Engineer: A tryptophan sits in one strand of this site, with helices and loops making up much of the rest. The target is a YCII-related domain-containing protein from leotiomyceta, possibly just one domain.

Target: MPKFMLLVRATHDSESGIPPSTAIIEEMMAYNTSLSEAGILLGAEGFLSSSKGARVSFTPQNESSVAPGPFTIESIISGFWIIKSKSLDEAISWARKAPFRAEGSAIEVRQIAGPEDFFGNQLTDELKTHEEELRRRTEERAVGE

Starting 75-residue minibinder: DEELERLFEEYAEAAREYFRNPNPETRRRYRRALRRLIDYIEYLIANGEIDPEEFWAGFFFRFGIRIERYMRRRR

Predicted starting complex, target first:
């Protein structure tokens, strides 16, 4: 089943730490509940303000630099959902139900790559097994610390 | 927290009933369960047991996962 990430753009309020109103809380709880009731919600996380983050940039010579936040609001994600969906259009329809209305609100809907996206419906069991093994080893290294 | 778990469970049951069979009675039960849960979360924040910025950031995105967990019979 294809997976999509619904990437939510930060807003002035989310970057400023302004508490949400009760009405916004109620609408967002209902939205989240609807994703769960549909059986499509696979994951979700929210981020703190970008003032608590940093960017590491690289040169073509693989030299790096660190820029602490905050960042320009157009380039910041405040959180995401991961959903399963049969198509981009279906995933977009779910994103359109989100109760965002603050200035600059947006959701970027992106398909998460899986073995089927590289090889279509004719992926051999051997290739799928190899791809899953590489992913598993990567995840184990990330958890090991 | 036993009370938070109880309130999540009550909300999840009321939400399921409302989403499956929307009518004035199921809506009232849903709204009441939602209010109780929000009030208790706000109480925990006021007591310093939950950091409000960290909670509300995570809450907006992870609430459905929390509800799914509680709706699985964990008794």

Analyst: Every structure and binding effect here is a model's prediction, with no assay behind it.

Engineer: Characterise the effect of A57D on binding.

Analyst: Strongly unfavourable, by prediction. Binder Ala57, in helix 3, grazes target Gly46, Phe47 and Leu48. With aspartate, the complex cannot be placed reliably. A charge probably fits poorly against that largely nonpolar stretch.

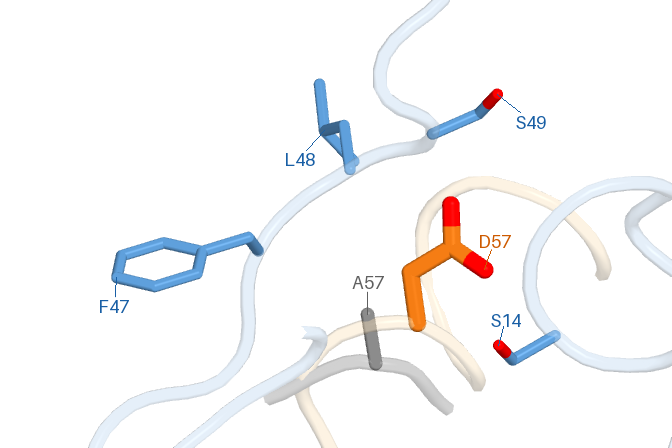
A57D near target Ser14, Phe47, Leu48 and Ser49, with the old side chain gray, the new orange and target residues blue. Only one of the repeated predictions is pictured each time, with dashes for its possible hydrogen bonds; a bond that most other predictions lack is treated as absent in the text.

Engineer: G64N: keep or toss?

Analyst: Toss; predicted binding worsens sharply. Binder Gly64 lies close to target Asn32, Ser36 and Leu41. Asparagine makes only glancing contacts, and binder Phe60 loses its backbone hydrogen bond to target Asn32. The added bulk may displace helix 3.

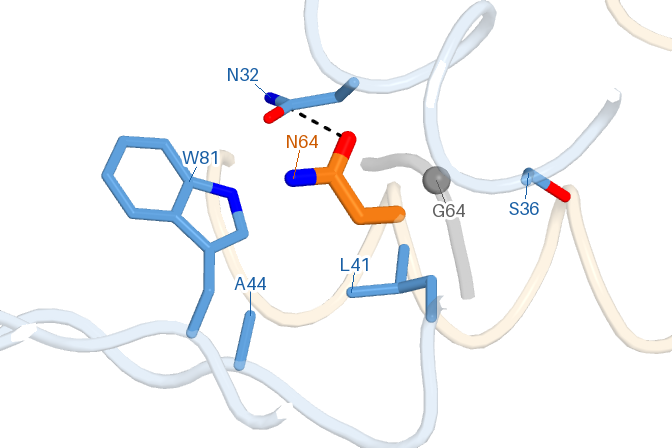
G64N with target Asn32, Ser36, Leu41 and Ala44.

Engineer: Label F60H as gain, loss or neutral.

Analyst: A predicted loss. Binder Phe60 nestles among target Pro20, Ile24, Ile25 and Met28. Histidine keeps Met28 and the backbone bond to target Asn32 but loses the others, suggesting this greasy patch prefers a larger, nonpolar ring.

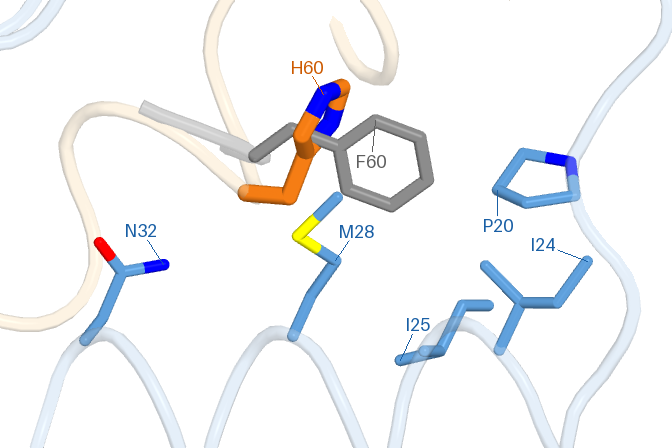
F60H with target Pro20, Ile24, Ile25 and Met28.

Engineer: Is R31Y/G64Q a downgrade from the current lead?

Analyst: Yes, a large predicted downgrade. Binder Arg31, in helix 2, gives up its salt bridge to target Glu26. Glutamine at 64 leans on target Leu41, while binder Phe61 loses target Val8, Ser78 and Phe80. Crowding at 64 is plausible, but the changes aren't separated.

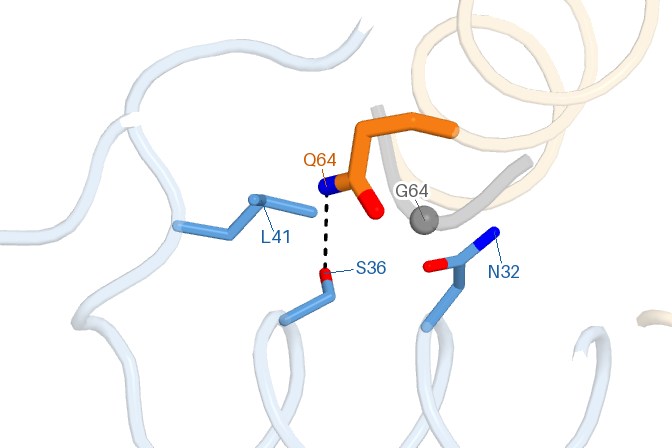
G64Q with target Asn32, Ser36 and Leu41.

Engineer: After A15M, how well does it bind?

Analyst: Less well, the model predicts. Binder Ala15, in helix 1, only brushes target Thr33, whereas methionine rests against both Thr33 and Ala30. Binder Phe61 loses target Ser78, but other contacts form, so the decline has no clear explanation.

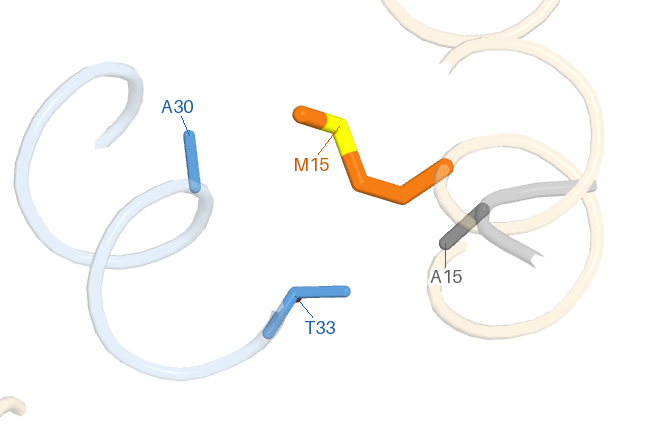
A15M with target Ala30 and Thr33.

Engineer: Would F61W leave binding unaffected?

Analyst: No, predicted binding drops. Binder Phe61 sits against the target's strands, touching Val8, Ala44 through Gly46, and Ser78 through Trp81. Tryptophan loses Ala44, Ser78 and Phe80, so the bigger ring seems to fit this pocket less well.

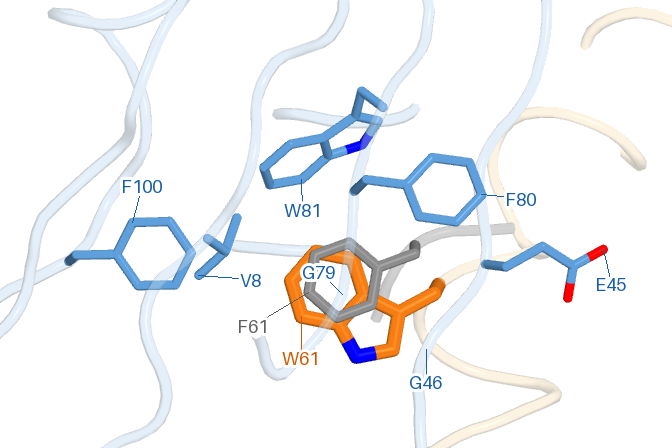
F61W with target Val8, Glu45, Phe80 and Trp81.

Engineer: What is the effect of M71W?

Analyst: Favourable; predicted binding improves, making this the current lead. Binder Met71, late in helix 3, hardly reaches target Glu37. Tryptophan lies across target Thr33, Ser36 and Glu37. That broader coverage apparently outweighs binder Glu68's lost hydrogen bond to Ser36.

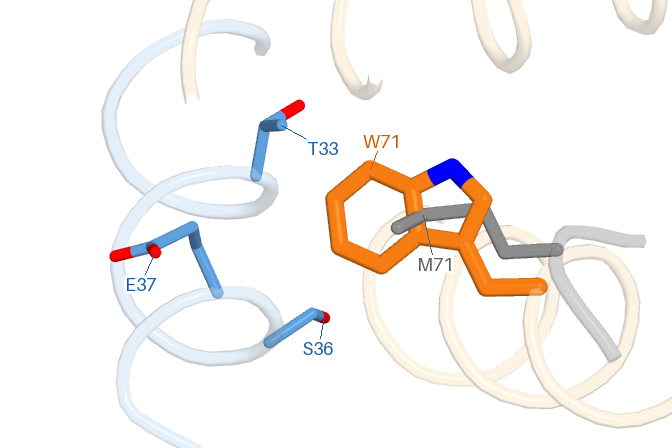
M71W with target Thr33, Ser36 and Glu37.

Engineer: Keep or toss F61P/F63W?

Analyst: Toss; predicted binding falls steeply. Proline at binder position 61 loses target Val8, Glu45, Gly46 and Ser78, and may distort the helix. Binder Phe63 touches target Met29 and Asn32, but tryptophan keeps only Met29. Either change could contribute.

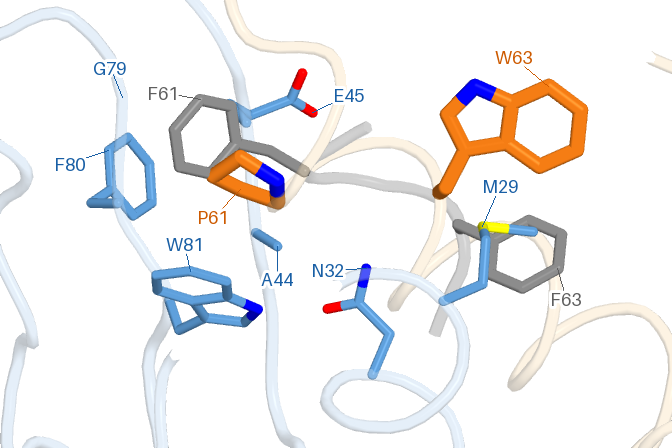
F61P/F63W with target Met29, Asn32, Phe80 and Trp81.

Engineer: Is F55M a gain, a loss or neutral?

Analyst: Neutral in the prediction, so the current lead stands. Binder Phe55 touches target Ile25, while methionine finds no lasting partner. That contact appears dispensable here.

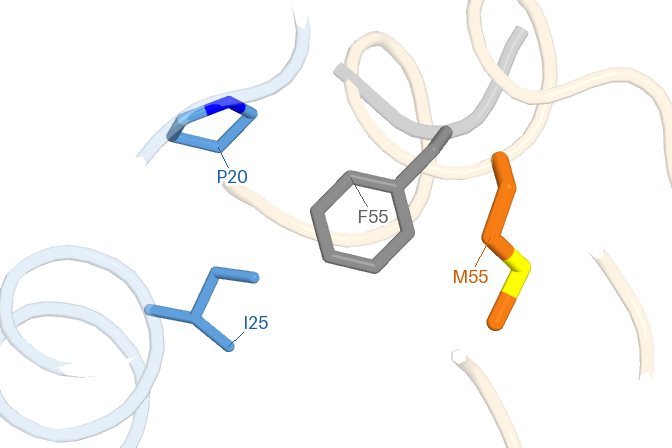
F55M with target Pro20 and Ile25.

Engineer: Should R31A count as a downgrade?

Analyst: No, a predicted lateral move, and it isn't adopted. In the current lead, binder Arg31 has no persistent target contact, and neither does alanine. Its earlier salt bridge to target Glu26 looks inessential.

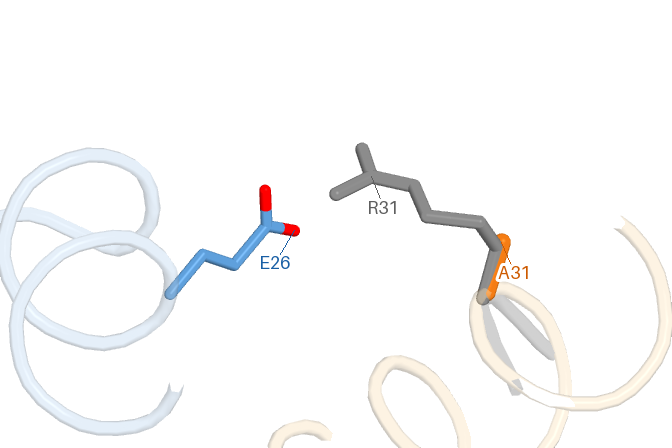
R31A with target Glu26.

Engineer: How well does it bind after E53Q?

Analyst: About as well as before, by prediction, so Glu53 stays. This binder glutamate touches target Leu48, hydrogen-bonds to Ser49's backbone and forms a salt bridge with Lys52. Glutamine trades those for target Gly17, suggesting the charge is optional.

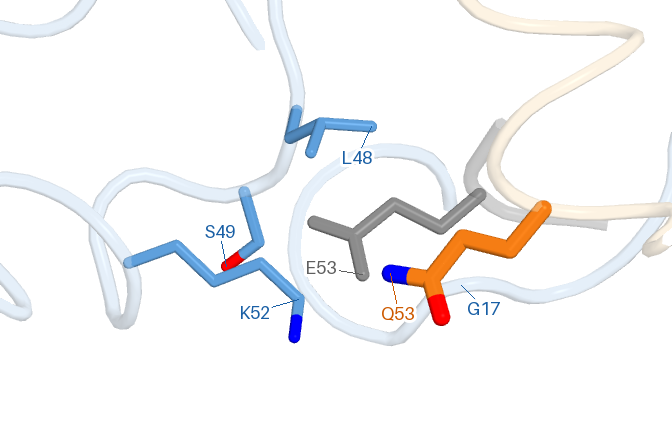
E53Q with target Gly17, Leu48, Ser49 and Lys52.

Engineer: Is binding unaffected by P52E/E53D/R62Y?

Analyst: No, it is predicted to plunge, and no dependable binding arrangement emerges. Binder Pro52 has no steady contact to lose, but the changes shorten binder Glu53 and remove binder Arg62's salt bridge to target Glu45. None can be blamed individually.

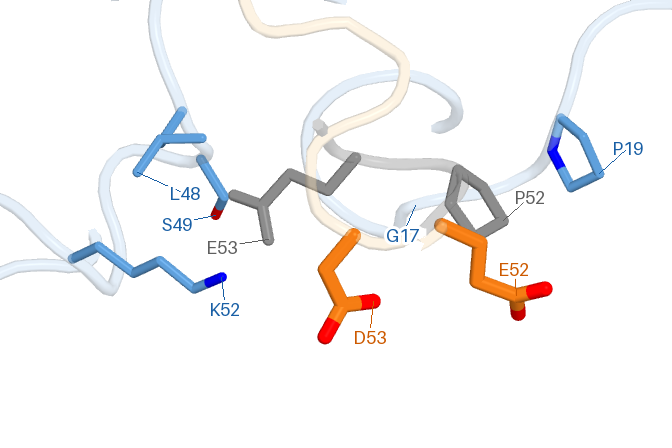
P52E and E53D with target Gly17, Pro19, Ser49 and Lys52.

Engineer: Characterise the effect of W56R.

Analyst: Favourable in the model; it becomes the current lead. Binder Trp56 touches target Pro20 and hydrogen-bonds to Ile18's backbone. Arginine keeps Pro20 and reaches target Asp13, whose negative charge may suit it. Binder Phe61 also gains a backbone hydrogen bond to target Trp81.

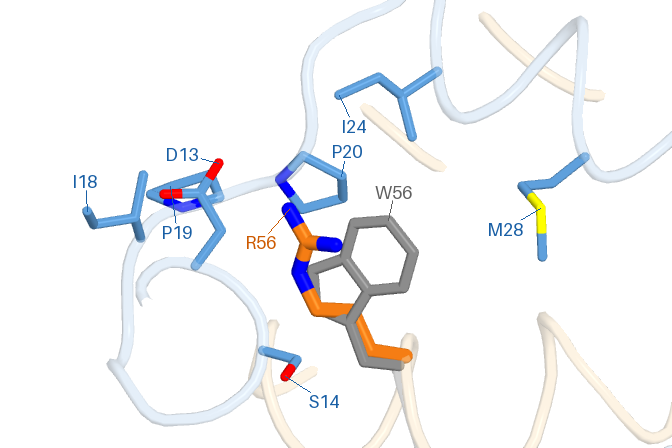
W56R with target Asp13, Ile18 and Pro20.

Engineer: F63H: keep or toss?

Analyst: Toss; predicted binding suffers badly. Like binder Phe63, histidine touches target Met29 and Asn32, and it adds a hydrogen bond to Thr33. However, binder Phe61 and Gly64 lose their backbone bonds to target Trp81 and Asn32, respectively. Helix 3 may seat less well.

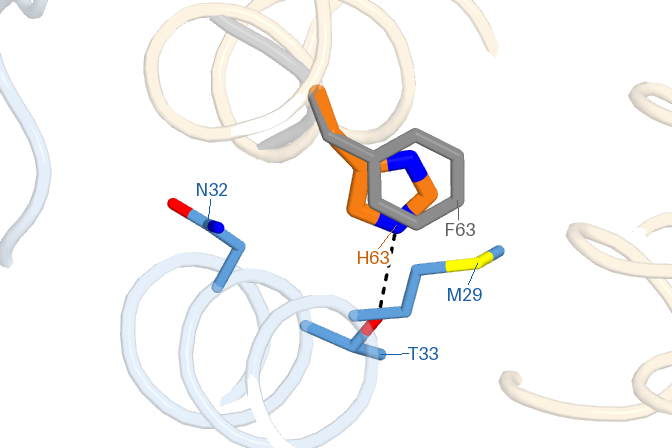
F63H with target Met29, Asn32 and Thr33.

Engineer: Gain, loss or neutral for G64A?

Analyst: A large predicted loss. Binder Gly64 now makes backbone hydrogen bonds to target Asn32 and Ser36. Alanine presses against target Asn32 and Leu41, keeping only the Ser36 bond, and binder Phe61's bond to target Trp81 disappears. With asparagine and glutamine variants also faring poorly, even a methyl seems too much.

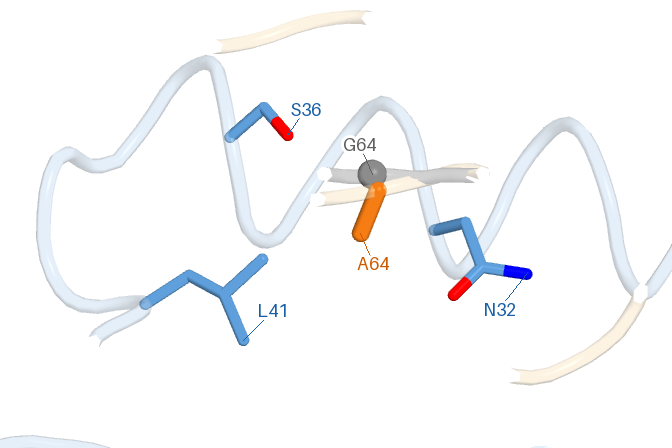
G64A with target Asn32, Ser36 and Leu41.

Engineer: Is I38V/E42Q/I65L a downgrade?

Analyst: No, a predicted upgrade, and all three carry forward. In binder helix 2, Val38 adds target Thr22 to isoleucine's contacts with Ile25, Glu26 and Met29. Binder Gln42 retains glutamate's hydrogen bond to Thr22, adds one to target Pro20's backbone and touches Ile25. Binder Leu65 adds target Ala44 to Leu41 and Gly43. A closer fit may explain it, with no single change credited.

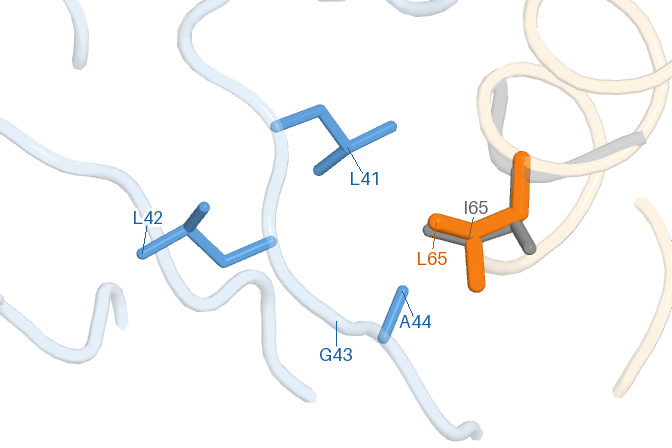
I65L with target Leu41, Gly43 and Ala44.

Engineer: After R56Y/F63T, how well does it bind?

Analyst: Less well, by prediction. Binder Tyr56 keeps arginine's present contacts with target Ser14 and Ile18 but swaps Asp13 for Pro20. Binder Thr63 retains target Asn32 and loses Met29. Lost charge pairing, reduced nonpolar coverage or both could matter.

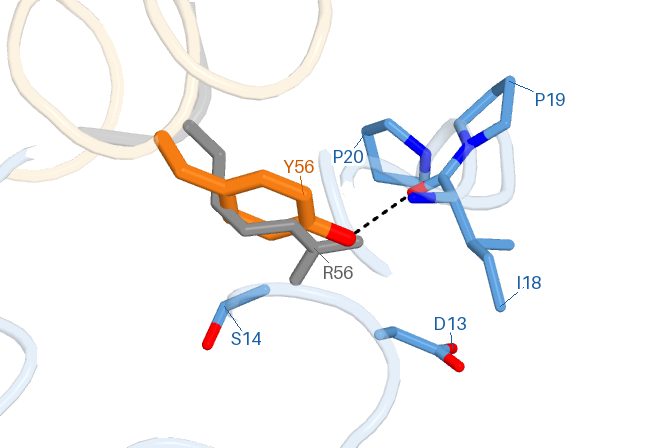
R56Y with target Asp13, Ser14, Ile18 and Pro20.

Engineer: Would F59E/E68Q leave binding as it is?

Analyst: No, predicted binding rises, and both join the current lead. Binder position 59 gives up target Met29 and merely skims Asn32, while binder Ile41 and Phe55 take up contact with Met29. Binder Glu68 scarcely meets target Ser36, but glutamine hydrogen-bonds to it and to target Leu41's backbone. An amide can donate bonds that a carboxylate cannot, which may help, though neither change is isolated.

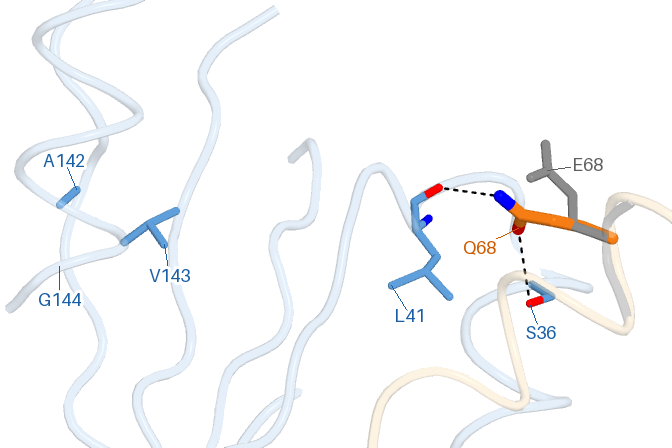
E68Q with target Ser36 and Leu41.

Engineer: Which design is best overall?

Analyst: The one combining I38V/E42Q/W56R/F59E/I65L/E68Q/M71W. It is predicted to bind far better than the start, with a confidently modelled interface.

Final sequence: DEELERLFEEYAEAAREYFRNPNPETRRRYRRALRRLVDYIQYLIANGEIDPEEFRAGEFFRFGLRIQRYWRRRR

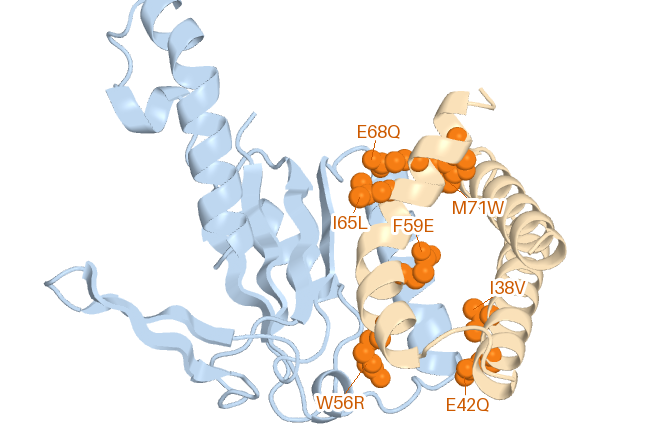
The final complex, target pale blue and binder pale orange, with side chains that differ from the start as orange spheres.

Engineer: What does this target want from a binder?

Analyst: The predictions favour an interface carried by binder helix 3. Its core is phenylalanine at 60 for the patch around target Ile25, at 61 for the pocket by target Trp81, and at 63 against target Met29. Glycine at 64 and alanine at 57 appear to allow a close approach.

Around that core, they favour binder Arg56 near target Asp13 and binder Trp71 across target Thr33, Ser36 and Glu37. Binder Val38, Gln42, Glu59, Leu65 and Gln68 are supported only in combination, and Arg62 is worth retaining opposite target Glu45, though never changed alone. Binder positions 31, 53 and 55 tolerate some substitution.

The predictions argue against any side chain at 64, aspartate at 57, methionine at 15, histidine at 60 or 63, and a larger ring at 61.